Designing a minibinder against Thermincola adenylate cyclase

The target is adenylate cyclase from Thermincola, possibly just one domain of it: MRIITSNQDVYKLALYLYELLMNQGLTKAAGMLEEVIEACWATSTEALQNHGQAFAYILQNHAEQLPETVKTAVEEAVKFIDELLNK

The starting minibinder: SLLDELEEAYERGNVPEALRLIGRMFRNYARRFRAVAAALAEEEEEDEELEEEKERVKEMYLLYMDLQDAVEDGDPEAFRKAAEEIAAL

Computed backbone of the complex, before any changes:
């Protein structure tokens, strides 16, 4: 079953992940995601690219601190964005 | 209002202007998001009004992203739905 199938799923995940990281005390990673969420991206392409970069950072540095289902959702989000933007 | 201006730009098919207006509305949201985040970081006890504002700000974020998608996709039903929901906040 896929968790991430739309742009809205990406944005909802970003909000959830931000709160999760803040609750875990991972304030640097949460701050990076906060900046992405607050940014005024000119296009959805730019928005998705920057969300993907933040998600990749979180996977690279904090994957073992994420619940398994959240880690899977973040991995799916990165893949969804890559497939959408590389077509 | 900015929402009225946005609806007019969209009805005329002026995509660059519609996206610019969404950006102006979004900056207002960004100020509120930072304010809520700062207030929550300073509180050690739950504040029901602050939690409600947090949820409202999250909803605004999702709706502005919906508006951007709808304008880019040329989807008038999605645009109208998102605009109506923003007006209700």
């Amino acid at each position: 079953m896929r968790i991430i199938t739309s742009n809205q799923d990406v944005y909802k995940l970003a909000l959830y992940l931000y709160e999760l990281l803040m609750n875990q005390g991972l304030t640097k990673a949460a701050g990076m995601l906060e900046e992405v969420i607050e940014a005024c991206w000119a296009t959805s392409t730019e928005a998705l690219q920057n969300h993907g970069q933040a998600f990749a950072y979180i996977l690279q540095n904090h994957a073992e601190q994420l619940p398994e289902t959240v880690k899977t959702a973040v991995e799916e989000a990165v893949k969804f964005i890559d497939e959408l933007l590389n077509k | 209002s900015l929402l009225d201006e946005l609806e007019e730009a969209y009805e005329r098919g002026n995509v660059p202007e519609a996206l610019r207006l969404i950006g102006r509305m979004f900056r207002n949201y960004a100020r509120r998001f930072r304010a809520v985040a700062a207030a929550l970081a300073e509180e050690e006890e739950e504040d029901e009004e602050l939690e409600e504002e947090k949820e409202r700000v999250k909803e605004m974020y999702l709706l502005y992203m919906d508006l951007q998608d709808a304008v880019e996709d040329g989807d008038p039903e999605a645009f109208r739905k998102a605009a109506e929901e923003i007006a209700a906040l």

All structures and changes in binding described here were computed, not measured.

The first mutant, E55D+K58V+Y61K, was predicted to bind far less strongly than the starting design, which remained the template, meaning the best design so far. On binder helix 3, Y61 had rested against target Y11, L15 and I37 and hydrogen-bonded to H51, while K58 had touched L15 and paired with E19. Binder E55 had sat near that same glutamate. The mutant could not be placed reliably on the target. A charge replacing a ring among nonpolar groups is a plausible cause, though the changes were not separated.

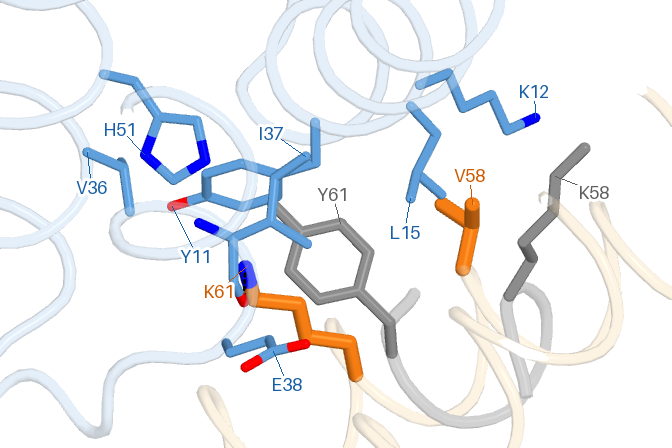
Y61K and K58V near target Y11, L15, I37 and H51, with old side chains gray, new ones orange and target residues blue. Here and below, any dashes link polar atoms that lie close in one sampled model; a bond that most other predictions lack is treated as absent in the text.

For F26R+L62K+Q68R, the predicted verdict was a large loss. F26, on binder helix 2, had leaned on target C40. On helix 3, L62 had nestled among target Y11, K12 and L15, and Q68 had touched T43 and hydrogen-bonded to the backbone of W41. No dependable binding geometry emerged. Three new positive charges, one beside target K12, may have been hard to accommodate.

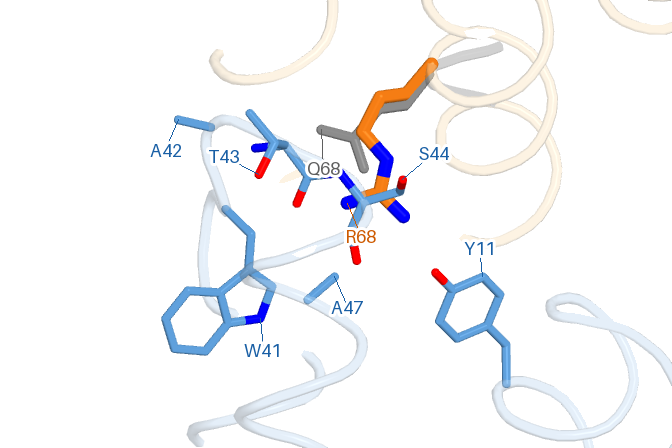
Q68R near target W41, T43 and S44, with the mutant laid onto the template's pose.

Against the template, L19M+F33N+K54R was predicted to make a much poorer binder. Binder F33 had spanned target Y18, E34, I37 and E38, whereas the small, polar asparagine only grazed E38. Binder K54 lost its salt bridge to target E19 on becoming arginine, and position 19 stayed marginal near target A42. Either lost interaction could have contributed.

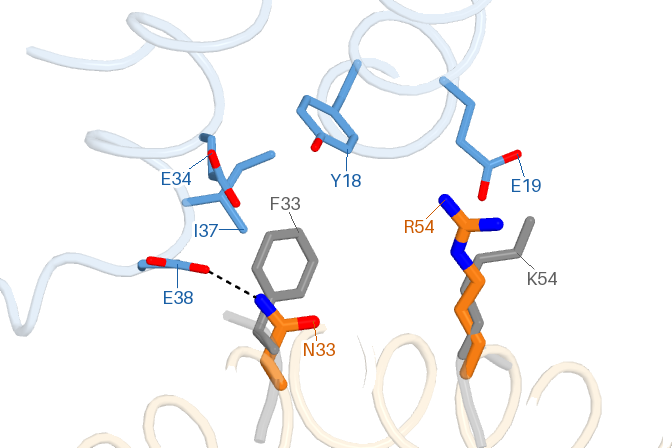
F33N and K54R with target Y18, E19, E34, I37 and E38.

In the model, F26K likely favored complex formation, and it became the template. Instead of leaning on target C40, the new lysine hydrogen-bonded to the backbone of target I37 and A39. Carbonyls at the end of a helix often lack partners, so an amino group may suit this spot better than a ring. The neighbors also adjusted: binder R31 formed a salt bridge with target E38 and binder A30 met I37, while F33 let go of target E34, I37 and E38.

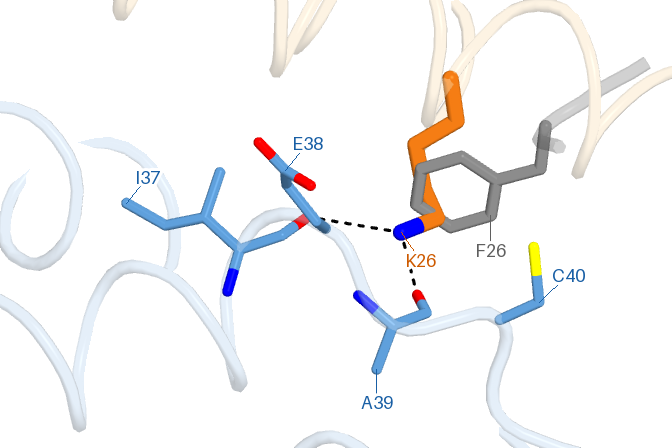
F26K beside target I37, E38, A39 and C40.

Our model estimated that A38I+Y61I+L62Y greatly diminished binding. In the template, binder Y61 lay against target L15 and I37 and hydrogen-bonded to the I37 backbone, and L62 fitted among Q8, Y11, K12 and L15. Binder A38 had no consistent partner. The mutant's placement was uncertain. Isoleucine lacks tyrosine's reach and hydroxyl, and tyrosine may be too bulky for the leucine's place, so keeping these positions broadly hydrophobic may not be enough.

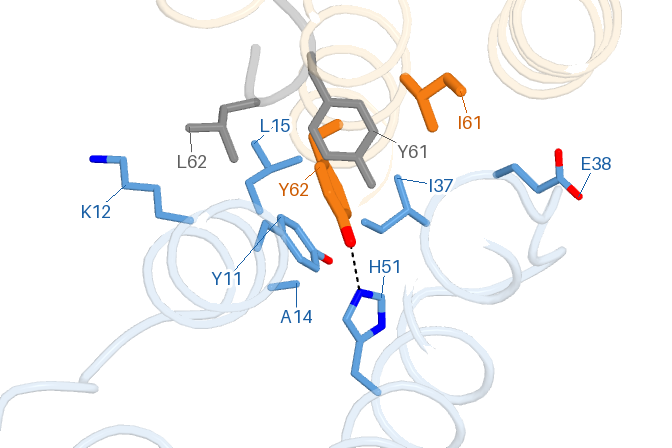
L62Y and Y61I near target Y11, K12, L15 and I37.

The L62E mutant was expected to bind far less strongly. Glutamate kept the contact with target K12 but lost those with Q8, Y11 and L15. Although an acid next to a lysine looks attractive, no salt bridge appeared. This lone change suggests that the site needs a nonpolar side chain to cover the target's tyrosine and leucine, where a carboxylate would shed water for little return.

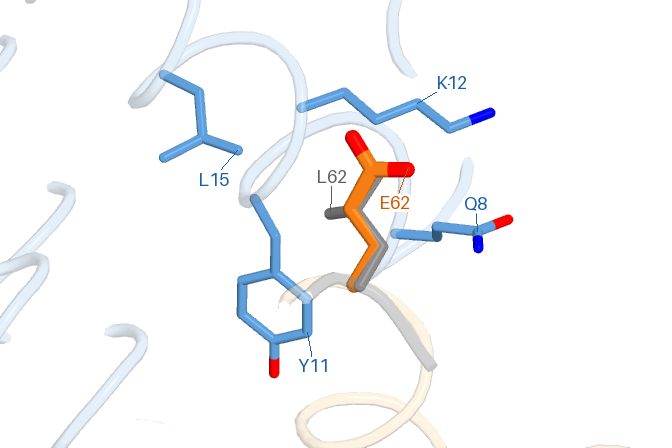
L62E among target Q8, Y11, K12 and L15.

The computed verdict on A30R+Y61L+L62N was a heavy loss, and the mutant had no well-defined position on the target. Binder A30 had sat close against target I37 and E38, perhaps leaving little room for arginine. Leucine at binder position 61 could not make tyrosine's hydrogen bond to I37, and asparagine at 62 put a polar group where leucine had met target Y11 and L15. Any of these could have been responsible.

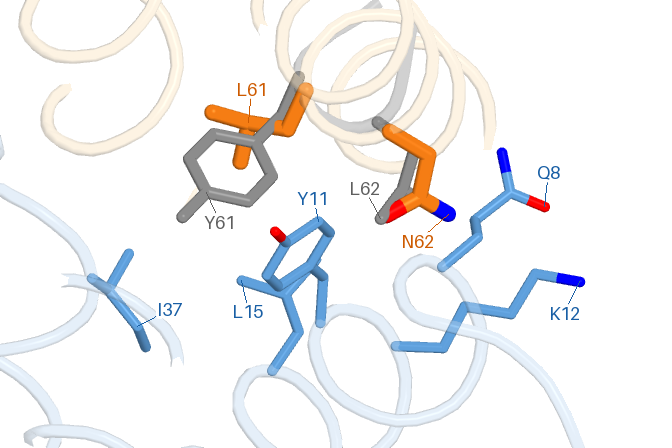
L62N and Y61L near target Y11, K12, L15 and I37, with the mutant laid onto the template's pose.

A37V+D66Q+E72N was predicted to make a better binder and was carried forward. On binder helix 2, valine added target Y18 to the E19 contact that alanine had made. On helix 3, Q66 gave up the aspartate's hydrogen bond to target Q8, and N72 kept a contact with T43 but lost the glutamate's hydrogen bonds to S44. Binder F33 also met Y18. Better coverage of that ring may have helped, as may removing two acids facing an acidic target, but no single change can take the credit.

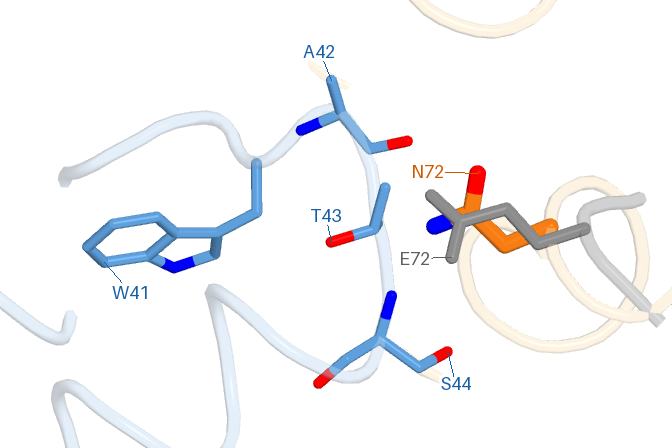
E72N near target W41, A42, T43 and S44.

F33M+L62E+M65F was computed to disfavor complex formation strongly. Binder F33 had covered target L15 and Y18, M65 had rested on Y11, and L62 had touched Y11, K12 and L15. The modelled complex was too uncertain to give new contacts. Since L62E alone had been so damaging, it could account for the result, which says little about the other two changes.

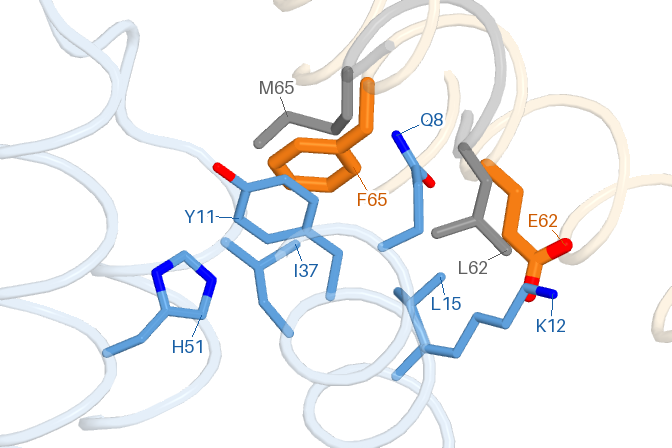
L62E and M65F near target Y11, K12, L15 and I37.

Our model estimated that K26L+R31Y+R34N sharply weakened binding, and it found no trustworthy arrangement for the pair. All three changes removed positive charges from binder helix 2. K26 had hydrogen-bonded to the backbone of target A39, R31 had paired with target E38, and R34 had touched Y18 and paired with target E34 and E38. Losing these polar links together may have loosened the helix from this acidic patch.

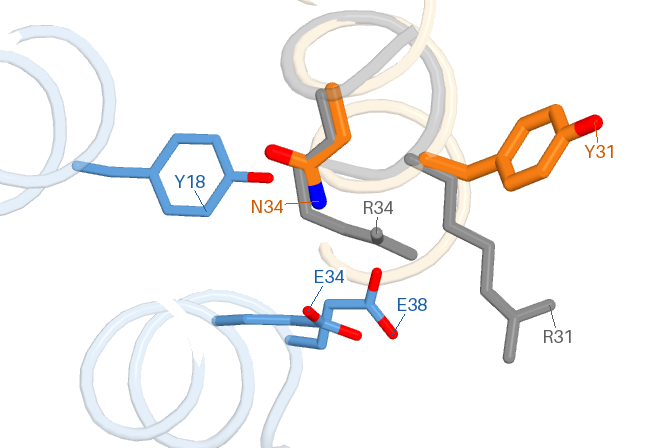
R34N and R31Y near target Y18, E34 and E38, with the mutant laid onto the template's pose.

The R27K+K58Y+Q68L mutant was predicted to bind less strongly. Binder Y58 kept the contact with target L15 and added a hydrogen bond to E19, L68 reached T43 and S44 where glutamine had only brushed W41, and position 27 remained peripheral. Elsewhere, binder R31 lost its salt bridge, A30 left target I37, and F33 moved from L15 toward target E34, I37 and E38. The new contacts do not explain the decline, though the rearrangement along helix 2 might.

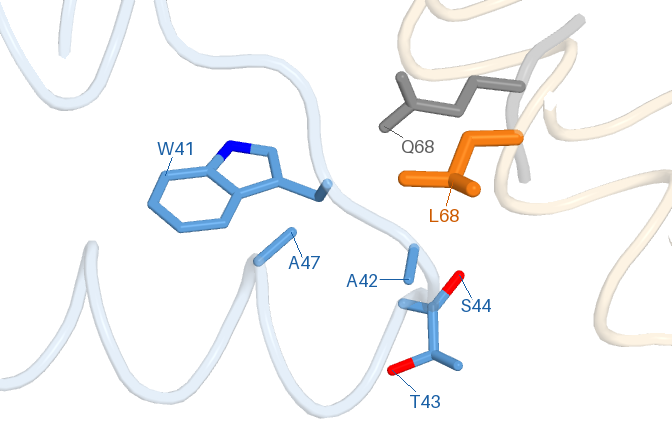
Q68L near target W41, T43, S44 and A47.

For R31G, the predicted verdict was neutral, and the template kept its arginine. Glycine gave up the salt bridge to target E38 and hardly reached that residue, while binder D73 gained a hydrogen bond to target S44. The bridge therefore seemed dispensable, perhaps because water competes well for exposed charges or because binder R34 could also pair with E38.

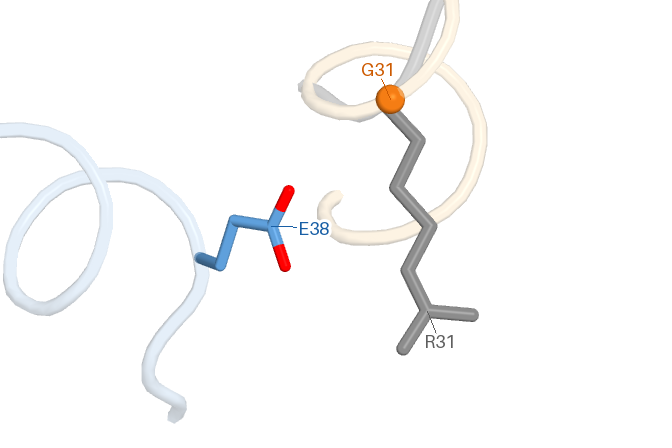
R31G opposite target E38.

Q68F was predicted to make a better binder, and it joined the template. Where glutamine had only skimmed target W41, phenylalanine lay against W41, T43, S44 and A47. A broad, rigid ring probably buries more of this loop and the start of the next helix. Leucine had reached only T43 and S44, though in a mutant with other changes. Binder R34 also gained a hydrogen bond to target Y18 and contacts with I37 and E38, while L62 lost a backbone hydrogen bond to Q8.

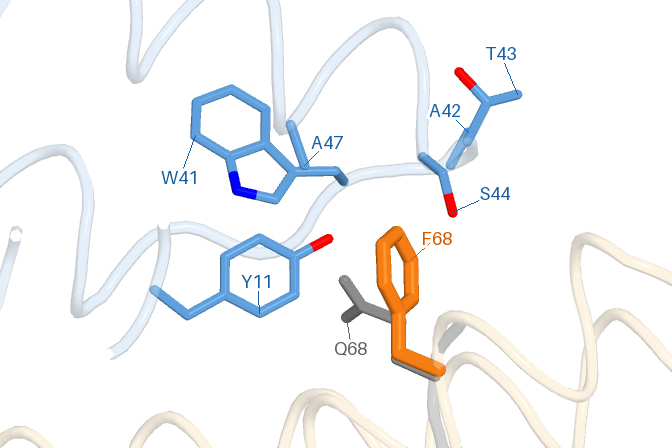
Q68F among target W41, T43, S44 and A47.

As modelled, A41K likely left complex formation about the same, and it was not kept. On binder helix 2, alanine had been just within reach of target N23, and the longer lysine lay against M22. It found no charged partner, and an extra contact at the rim may be worth too little to pay for restraining a flexible side chain.

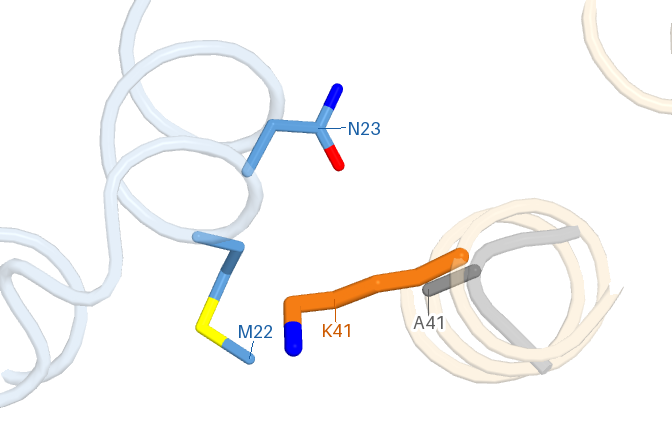
A41K beside target M22 and N23.

Our model estimated that R34A did not appreciably change binding, so the arginine stayed. Alanine still touched target Y18 and E34, but lost the salt bridges to E34 and E38, the hydrogen bond to Y18 and the contact with I37. Binder V37 picked up target M22, which may have compensated. Binder R31 and R34 had thus each proved replaceable alone, a reminder that a residue with many contacts need not be essential.

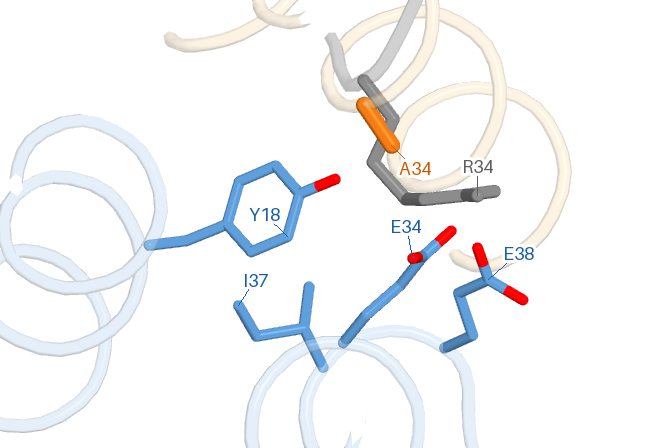
R34A with target Y18, E34, I37 and E38.

The D69E mutant was expected to bind about as strongly as the template and was set aside. On binder helix 3, both acids lay against target N7 and Y11 and hydrogen-bonded to N7, Y11 and S44. Binder N72 added a hydrogen bond to S44. The site appeared to accept a carboxylate on either length of side chain.

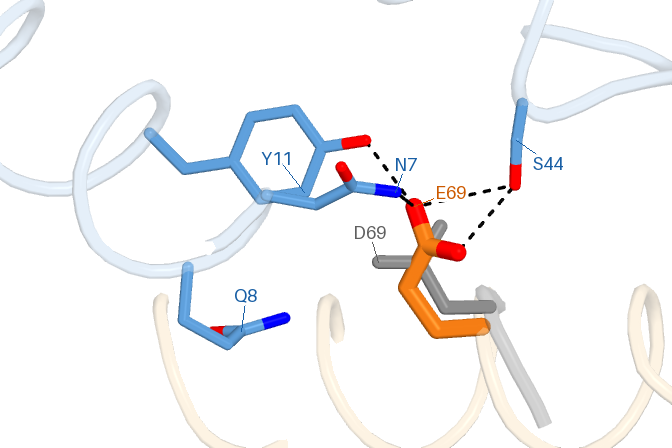
D69E among target N7, Q8, Y11 and S44.

The computed verdict on K58L was neutral, and the lysine was retained. It had touched target L15, whereas leucine touched K12, L15 and Y16, and binder E55 gained a hydrogen bond to Y16. However, binder L62 lost its contact with L15, and R34 no longer rested against target E38. The gains and losses may simply have cancelled.

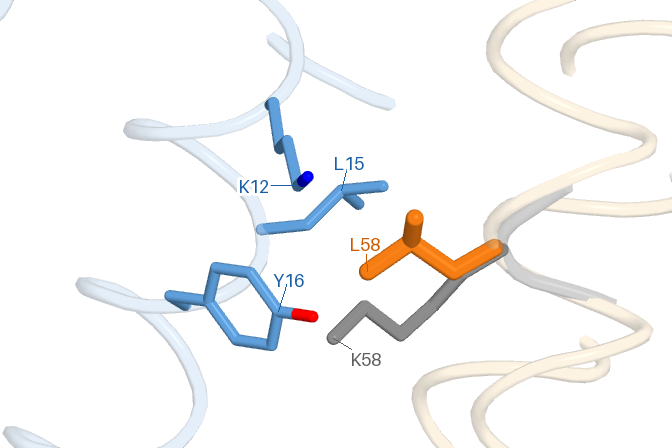
K58L beside target K12, L15 and Y16.

The best design overall carried F26K+A37V+D66Q+Q68F+E72N. It had a confidently modelled interface and was predicted to bind far better than the starting design.

Its sequence: SLLDELEEAYERGNVPEALRLIGRMKRNYARRFRAVVAALAEEEEEDEELEEEKERVKEMYLLYMQLFDAVNDGDPEAFRKAAEEIAAL

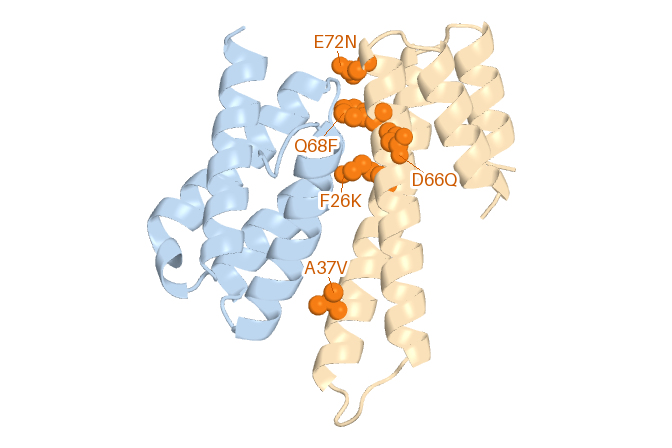
The whole final complex, with the target pale blue, the binder pale orange and side chains that differ from the start as orange spheres.

The predictions favor a binder that covers target Y11, L15, Y18 and I37 with well-fitted, largely nonpolar side chains from helices 2 and 3. Leucine at binder position 62 has the clearest support, since glutamate there was enough to cause a large predicted loss. Binder Y61, which combines a ring with a hydrogen bond to the target backbone, also looks worth keeping, as do F33, M65 and the small A30, although these were only changed in combination.

Around the target's loop from A39 to T43, the predictions favor lysine at binder position 26 to reach backbone carbonyls and phenylalanine at 68 to cover W41 and its neighbors. Either acid serves at binder position 69, facing target N7, Y11 and S44. Binder V37, Q66 and N72 are supported as a set. Positions 31, 34, 41 and 58 each tolerated a single change, so more contacts there need not bring a predicted gain. The things to avoid are charged or polar replacements in the nonpolar center, reshaping binder positions 61 and 62 together, and stripping the positive charges from 26, 31 and 34 all at once.